# Shaping a minibinder for mug57

A lone tryptophan stands out among the mostly helical residues of a site on the FAS1 domain-containing protein mug57, from Schizosaccharomyces pombe. A 78-residue minibinder meets this site with a helix, two strands and their loops.

Target sequence: FNQRPINMQEVREPRLFELLAETRDCNIFSELIMQFPDYVHLFQQKDQHITVLVPNDAAFQQCKVKPWAIEYKNGVAVKSTDIVHITEQQAQDNILKFVERHIITSSPIEWNNEYKTIDGTDVHVIKKEEEIYINESIHVLCRKKASNGEMWVLNATLSTPSIRE

Starting binder: MKKKYIVTYTIFKEYDEEDGDFIFYGKISPLFSDSDDYLNILLGLRKERKKIKKKKKKLAKNKKKKEEELTFNLVIED

The two are predicted to dock like this:
């Protein structure tokens, strides 16, 4: 007599949002996405073909300039010089741009090809032997398939366009 | 020695007509803390996942309200 429930109710492939929530090393990115209902909806939509590039928690810890701590002066991104005074609205805008930098509205991704993220950042994907790299130096640590796309875990964040001191 | 952070967490419940089910999103305050403090808070939320999940389940039981928010405090340790 087998009392273990049949996992028939779990036959459905997870959606991107579920994959993101289940990936233990990607808590920071998960919480950043959680603030934006439009993207929570997008990652739940059945008929999407999205590739989300997810820096792991270690990638965020290695950032010298955190995504939320960018200041704009005369339209140019600079490192914040004031540890206290990024406004809530500015930090939220920074996080939105960062989230949009990590979403490609295509899946699957082909090797040796170039894509643009929602915020317009170029992503060049190279396969070297059995390893996959983005923009020459960012290592794709693993890829997870969802019913509505793929989740790629990265060892680094995609950088902010041009930061001036 | 260890830092403690008292943060406000808000869970938002919204009905997704396409999926026929509720979706949840969330926000912590303060957002404009020290850059490293915010990072530590986000990492520490990992330890609060069970509490947050329990609150989401409580919100999901009220099927009559299609939109709802719940705000509560969390103590996050470094």
């Amino acid at each position: 007599f087998n009392q273990r429930p049949i996992n028939m109710q779990e036959v459905r492939e997870p959606r991107l949002f579920e994959l993101l929530a289940e990936t233990r090393d990607c808590n920071i990115f998960s919480e950043l996405i959680m603030q934006f209902p439009d993207y929570v909806h997008l990652f739940q939509q059945k008929d999407q073909h999205i590739t989300v590039l997810v820096p792991n928690d270690a990638a965020f810890q290695q950032c010298k300039v955190k995504p939320w701590a960018i200041e704009y002066k005369n339209g140019v991104a600079v490192k914040s010089t004031d540890i206290v005074h990024i406004t809530e609205q500015q930090a939220q805008d920074n996080i939105l741009k960062f989230v949009e930098r990590h979403i490609i509205t295509s899946s699957p991704i082909e090797w040796n090809n170039e894509y643009k993220t929602i915020d317009g950042t170029d992503v060049h994907v190279i396969k070297k032997e059995e390893e996959i790299y983005i923009n020459e130096s960012i290592h794709v640590l693993c890829r997870k398939k969802a019913s509505n796309g793929e989740m790629w875990v990265l060892n680094a964040t995609l950088s902010t366009p041009s930061i001036r001191e | 020695m260890k830092k403690k952070y008292i943060v406000t967490y808000t869970i938002f419940k919204e009905y997704d007509e396409e999926d026929g089910d509720f979706i949840f999103y969330g926000k912590i305050s303060p957002l404009f803390s020290d850059s490293d403090d915010y990072l530590n808070i986000l990492l520490g939320l990992r330890k609060e996942r069970k509490k947050i999940k329990k609150k989401k389940k409580k919100l999901a039981k009220n099927k009559k309200k299609k939109e709802e928010e719940l705000t509560f405090n969390l103590v996050i340790e470094d």

All structures and outcomes here are computed, with no binder made or measured. Each variant is compared with the working design, the best so far, and its mutations carry forward only where stated.

## 1. S35Q

Problem: Binder S35, in the helix, hydrogen-bonds to target W68. What does glutamine do here?

Solution: Predicted binding is essentially unchanged. Glutamine keeps the backbone bond to W68 and turns its side chain to the backbone of target K64 and K66, apparently an even trade.

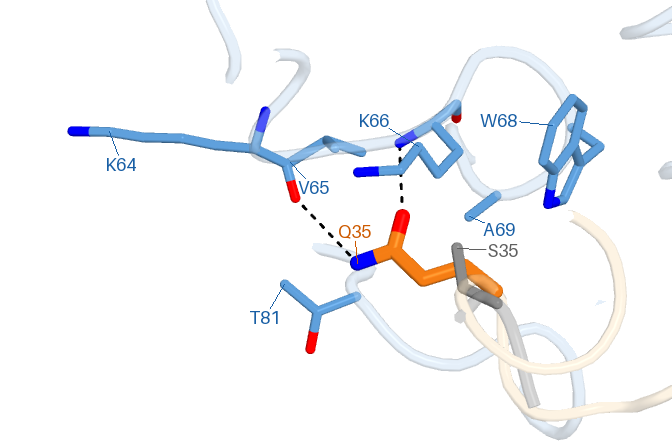
S35Q (old side chain gray, new orange) beside target K64, K66, W68 and A69 (blue). Only one of the repeated predictions is pictured each time, with dashes for its possible hydrogen bonds; some don't hold up in repeat predictions, and the text doesn't count them.

## 2. D34S and K56M

Problem: Binder loop residue D34 grazes target I83, while helix residue K56 has no lasting contact. How do serine and methionine compare?

Solution: Predicted binding is improved, and both enter the working design. S34 still grazes I83, and M56 rests against target M34. Nonpolar contact or charge removal may help, but neither mutation is tested alone.

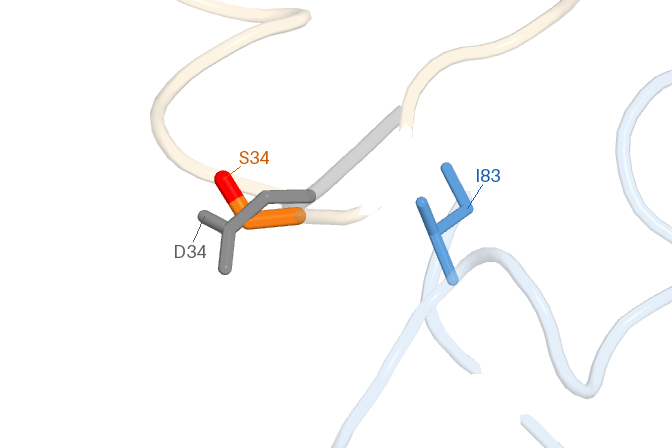
D34S near target I83.

## 3. F22Y and G26A

Problem: On the binder's second strand, F22 has no regular partner and G26 shares a backbone hydrogen bond with target M34. What if both grow?

Solution: Predicted binding is slightly improved, so both are kept. Y22 brushes target Q44, while A26 retains the bond and adds packing against M34. Alanine may also steady the strand, though the credit cannot be divided.

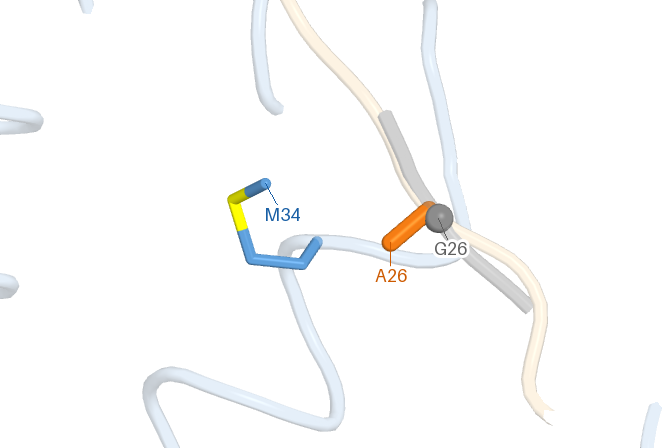
G26A beside target M34.

## 4. I28Y and L39W

Problem: Binder loop residue I28 skims target E31, Q35 and E88, and helix residue L39 contacts target Q61, K66 and W68. How do aromatics fare?

Solution: They leave predicted binding about the same. Tyrosine hydrogen-bonds to target Q35 and tryptophan adds target I28 and F60, but binder L43 loses packing, perhaps cancelling the gains.

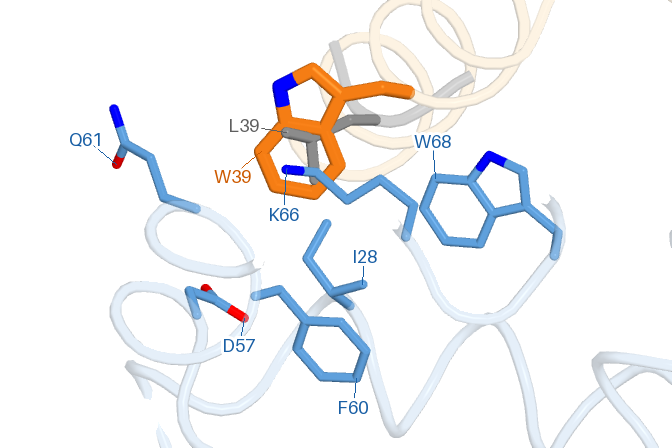
L39W among target I28, F60, Q61, K66 and W68.

## 5. S33P and M56L

Problem: Binder loop residue S33 has no stable contact, and M56 now only grazes target M34. What follows from proline and leucine?

Solution: Predicted binding is roughly unchanged, although the binder shifts. P33 meets target I86 and L56 brushes target N2. Losing the bonds from binder S35 to target W68 may offset the new packing.

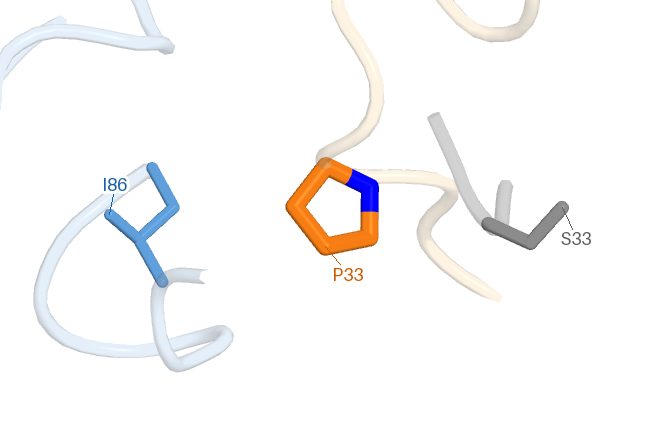
S33P near target I86, with the old binder laid onto the new pose.

## 6. A26W

Problem: Binder A26 lies against target M34, bonded backbone to backbone. What happens with tryptophan?

Solution: Predicted binding is greatly reduced. W26 keeps that bond and reaches target F1, Q3 and E31, but binder Y38 loses its bond to target Q35. The bulky ring probably disturbs how the rest of the binder sits.

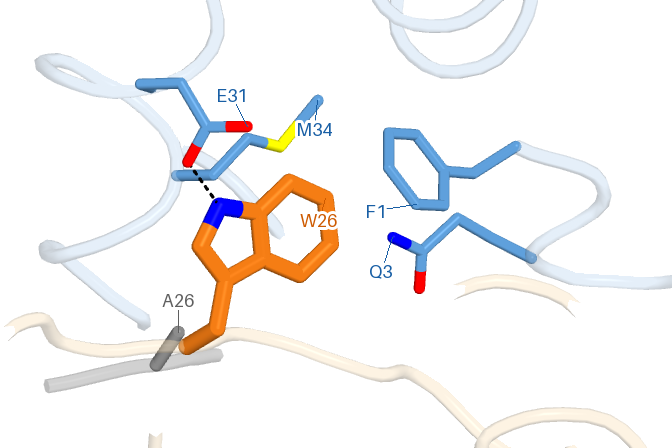
A26W among target F1, Q3, E31 and M34.

## 7. Y9R

Problem: Y9, on the binder's first strand, leans on and hydrogen-bonds to target E31. How does arginine compare?

Solution: Predicted binding is slightly reduced. R9 forms a salt bridge with E31, which may not repay the lost ring packing and the cost of restraining a flexible side chain.

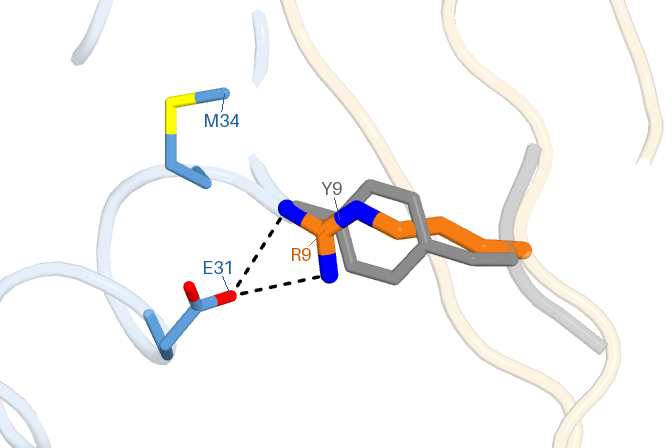
Y9R beside target E31 and M34.

## 8. D19S and Y38W

Problem: Binder loop residue D19 forms a salt bridge with target R15. Helix residue Y38 hydrogen-bonds to target Q35 and touches W68 and I95. What do serine and tryptophan bring?

Solution: The pose moves, with little change in predicted binding. S19 makes a backbone bond to R15, and W38 contacts target F60, K66 and W68, seemingly replacing what is lost.

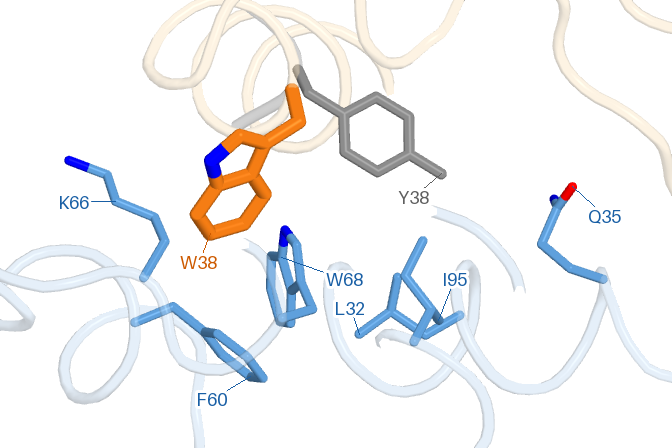
Y38W among target Q35, F60, K66, W68 and I95.

## 9. L42E

Problem: Binder helix residue L42 nestles against target I28, E31 and W68. What is the effect of glutamate?

Solution: Predicted binding is sharply reduced, and no reliable pose emerges. A negative charge is probably costly against nonpolar side chains, especially beside the target's own acidic E31.

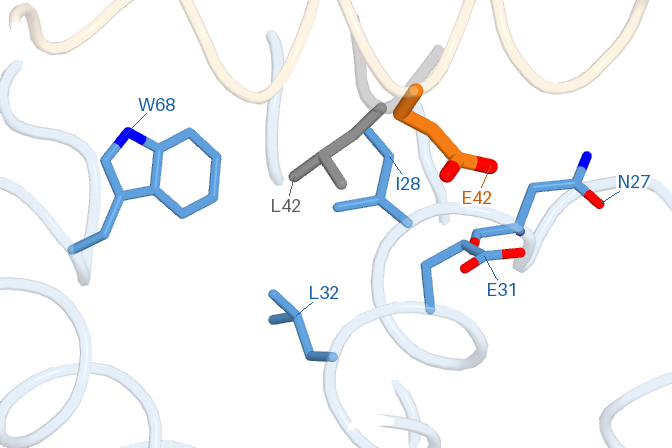
L42E with target I28, E31, L32 and W68.

## 10. P30F and Y38F

Problem: Binder loop residue P30 lacks a steady partner, while Y38 contacts target Q35, W68 and I95. What if both become phenylalanine?

Solution: Predicted binding stays about level. F30 finds no partner either, and F38 keeps W68 and I95 without the Q35 bond, suggesting that the ring matters more than its hydroxyl.

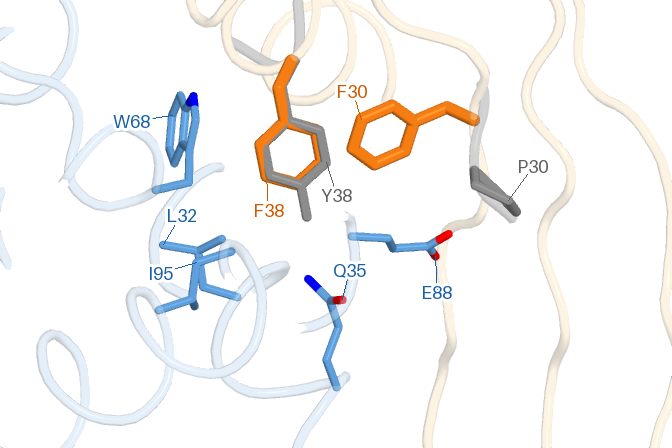
Y38F and P30F with target Q35, W68, E88 and I95.

## 11. S29P

Problem: Binder loop residue S29 makes only glancing contact with target E88. What does proline change?

Solution: Predicted binding is improved, and S29P joins the working design. Proline itself hardly touches E88, but binder I28, P30 and L42 gain packing with target Q35, A91 and L32, respectively. Its rigid ring may hold the loop in a shape that fits.

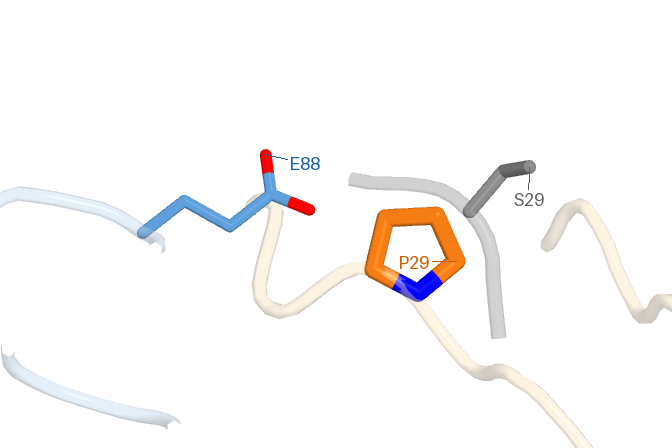
S29P near target E88.

## 12. Y38F and L43W

Problem: In the binder helix, Y38 meets target Q35, W68 and I95, and L43 meets target I28 and D57. How do phenylalanine and tryptophan perform?

Solution: Predicted binding is effectively unchanged. F38 again gives up the Q35 bond, and W43 touches the same partners as leucine, so its extra bulk seems to add little.

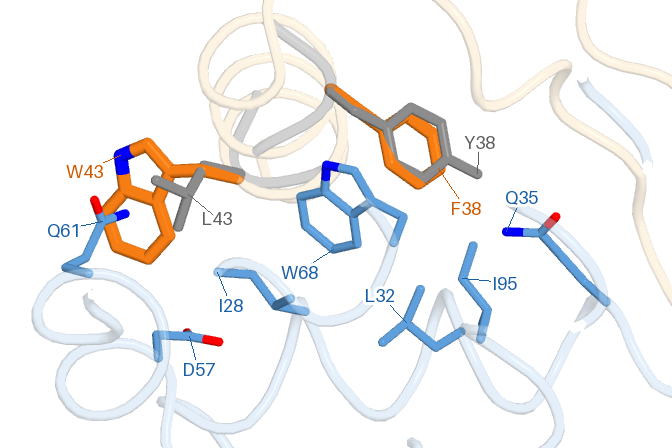
Y38F and L43W with target I28, Q35, D57, W68 and I95.

## 13. S34D and M56K

Problem: Binder S34 and M56 lightly touch target I83 and M34, respectively. What if the starting residues return?

Solution: The reversal reduces predicted binding, in agreement with variant 2. D34 and K56 make the same faint contacts, so direct contacts do not explain the preference.

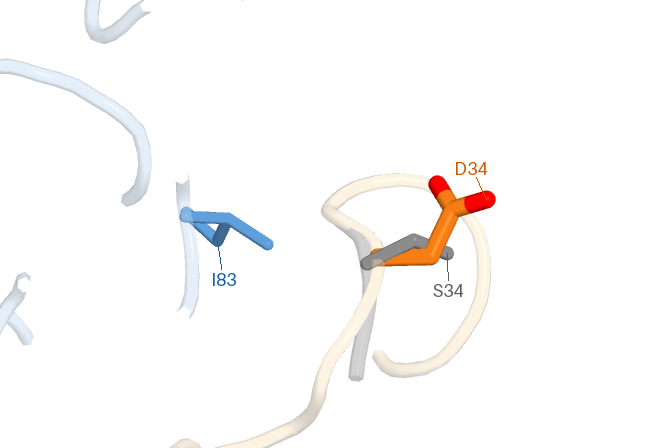
S34D near target I83.

## 14. Y25E

Problem: Y25, on the binder's second strand, rests on target P37. How does glutamate fare there?

Solution: Predicted binding is greatly reduced, even though E25 touches target P37 and V40 and hydrogen-bonds to H41. A charged group is probably a poor substitute for a broad ring on this nonpolar patch.

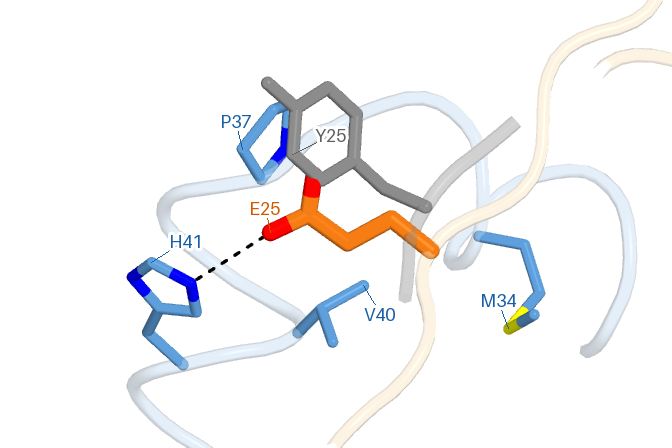
Y25E beside target P37, V40 and H41.

## 15. R46S

Problem: Binder helix residue R46 lies against target N27. What comes of shortening it to serine?

Solution: Predicted binding is reduced. S46 still reaches N27, but arginine's larger surface, or its positive charge near target D57, may be missed.

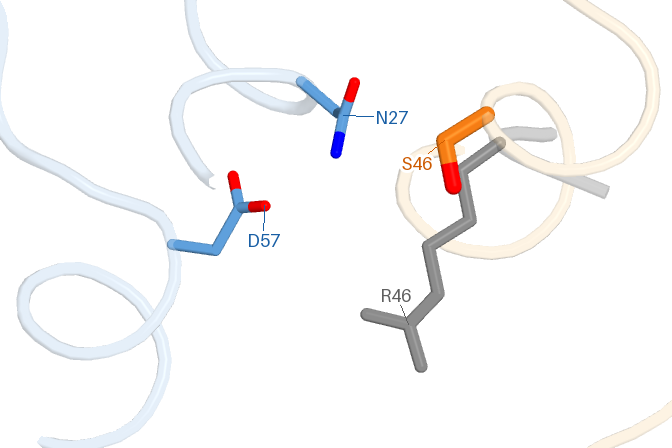
R46S with target N27 and D57.

## 16. P30R and Y38V

Problem: Binder P30 now sits against target E88 and A91, and Y38 against target Q35, W68 and I95. What do arginine and valine do?

Solution: Together they reduce predicted binding. R30 hydrogen-bonds to target Q35 and Q92 and touches I95, while V38 retains only W68. The missing aromatic ring, a looser loop or both could be responsible.

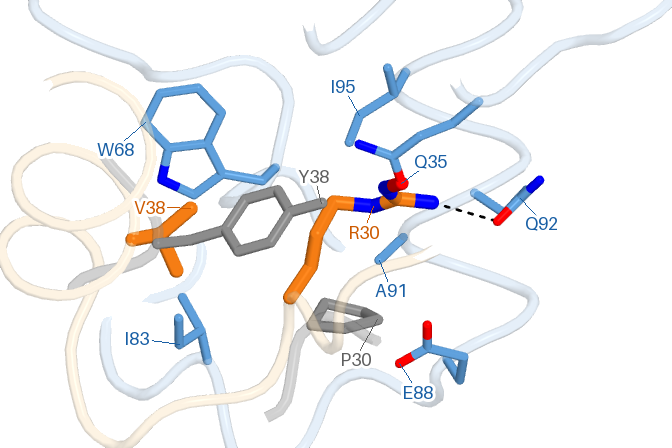
P30R and Y38V with target Q35, W68, E88, A91, Q92 and I95.

## 17. D16Q and S33I

Problem: D16, on the binder's first strand, has no lasting contact, and binder S33 skims target I83. Do glutamine and isoleucine matter?

Solution: Predicted binding is about unchanged. Q16 meets target H41, and I33 has no steady partner. Losing the bond from binder Y9 to target E31 may balance any gain.

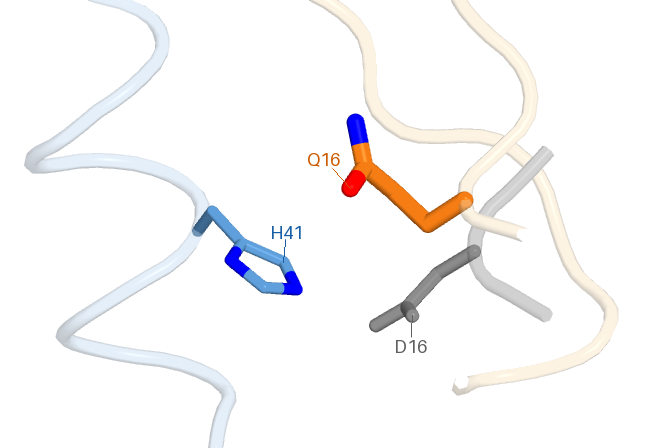
D16Q beside target H41.

## 18. A26S and S33V

Problem: Binder A26 bonds to the backbone of target M34, and S33 grazes target I83. How do serine and valine compare?

Solution: Predicted binding holds roughly steady. S26 keeps the bond and packs against M34, while V33 only brushes target D82, I83 and V84. Serine is apparently small enough to fit.

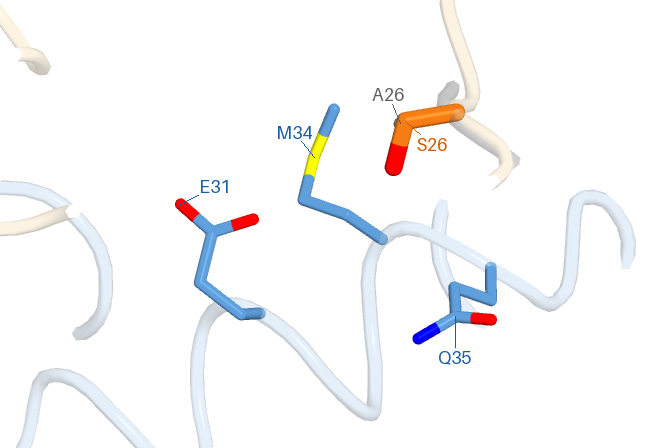
A26S beside target E31, M34 and Q35.

## 19. Y9D and A26Y

Problem: Binder Y9 hydrogen-bonds to target E31, and A26 to the backbone of target M34. What results from aspartate and tyrosine?

Solution: Predicted binding is strongly reduced, leaving no trustworthy pose. Aspartate may repel E31 and tyrosine may crowd the strand, echoing A26W, but their effects cannot be separated.

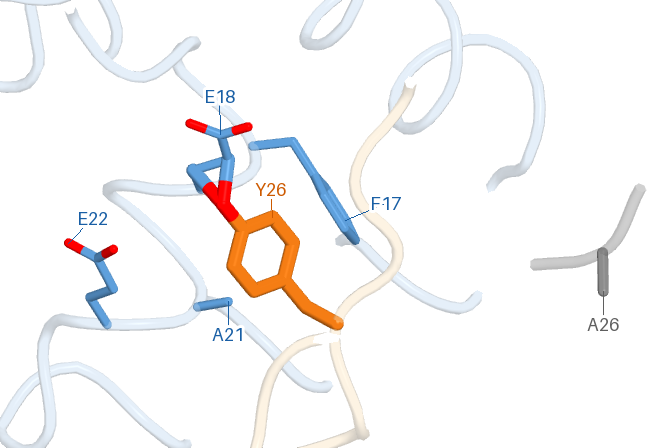
A26Y with target F17, E18, A21 and E22, the old binder laid onto the new pose.

## The resulting design

The best design carries F22Y, G26A, S29P, D34S and K56M. Its predicted binding is greatly improved over the start, and its interface is modelled with confidence.

Final binder: MKKKYIVTYTIFKEYDEEDGDYIFYAKIPPLFSSSDDYLNILLGLRKERKKIKKKMKKLAKNKKKKEEELTFNLVIED

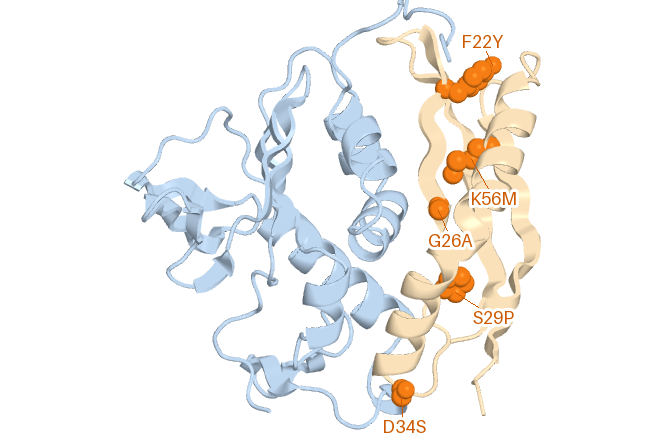
The final complex, with the target pale blue, the binder pale orange and the mutated side chains as orange spheres.

## What this target wants

The predictions favor a binder helix with a nonpolar face, formed by Y38, L39, L42 and L43, covering the patch around target W68 and I28. Leucine is strongly preferred to glutamate at binder position 42. Position 38 appears to accept any of the aromatics tried, although it is only mutated alongside other positions. Farther along, arginine is favored over serine at 46, against target N27.

On the binder's strands, the predictions favor tyrosine at 25 against target P37, tyrosine at 9 bonded to target E31, and a small residue such as alanine or serine at 26, where the backbone pairs with target M34. Proline at 29 and the pair S34 and M56 are favored despite little direct contact, so residues at the rim deserve attention too.

The changes to avoid are glutamate at binder positions 25 and 42 and large rings at 26. Extra contacts alone are a poor guide, since both W26 and E25 touch more of the target while predicted binding falls steeply.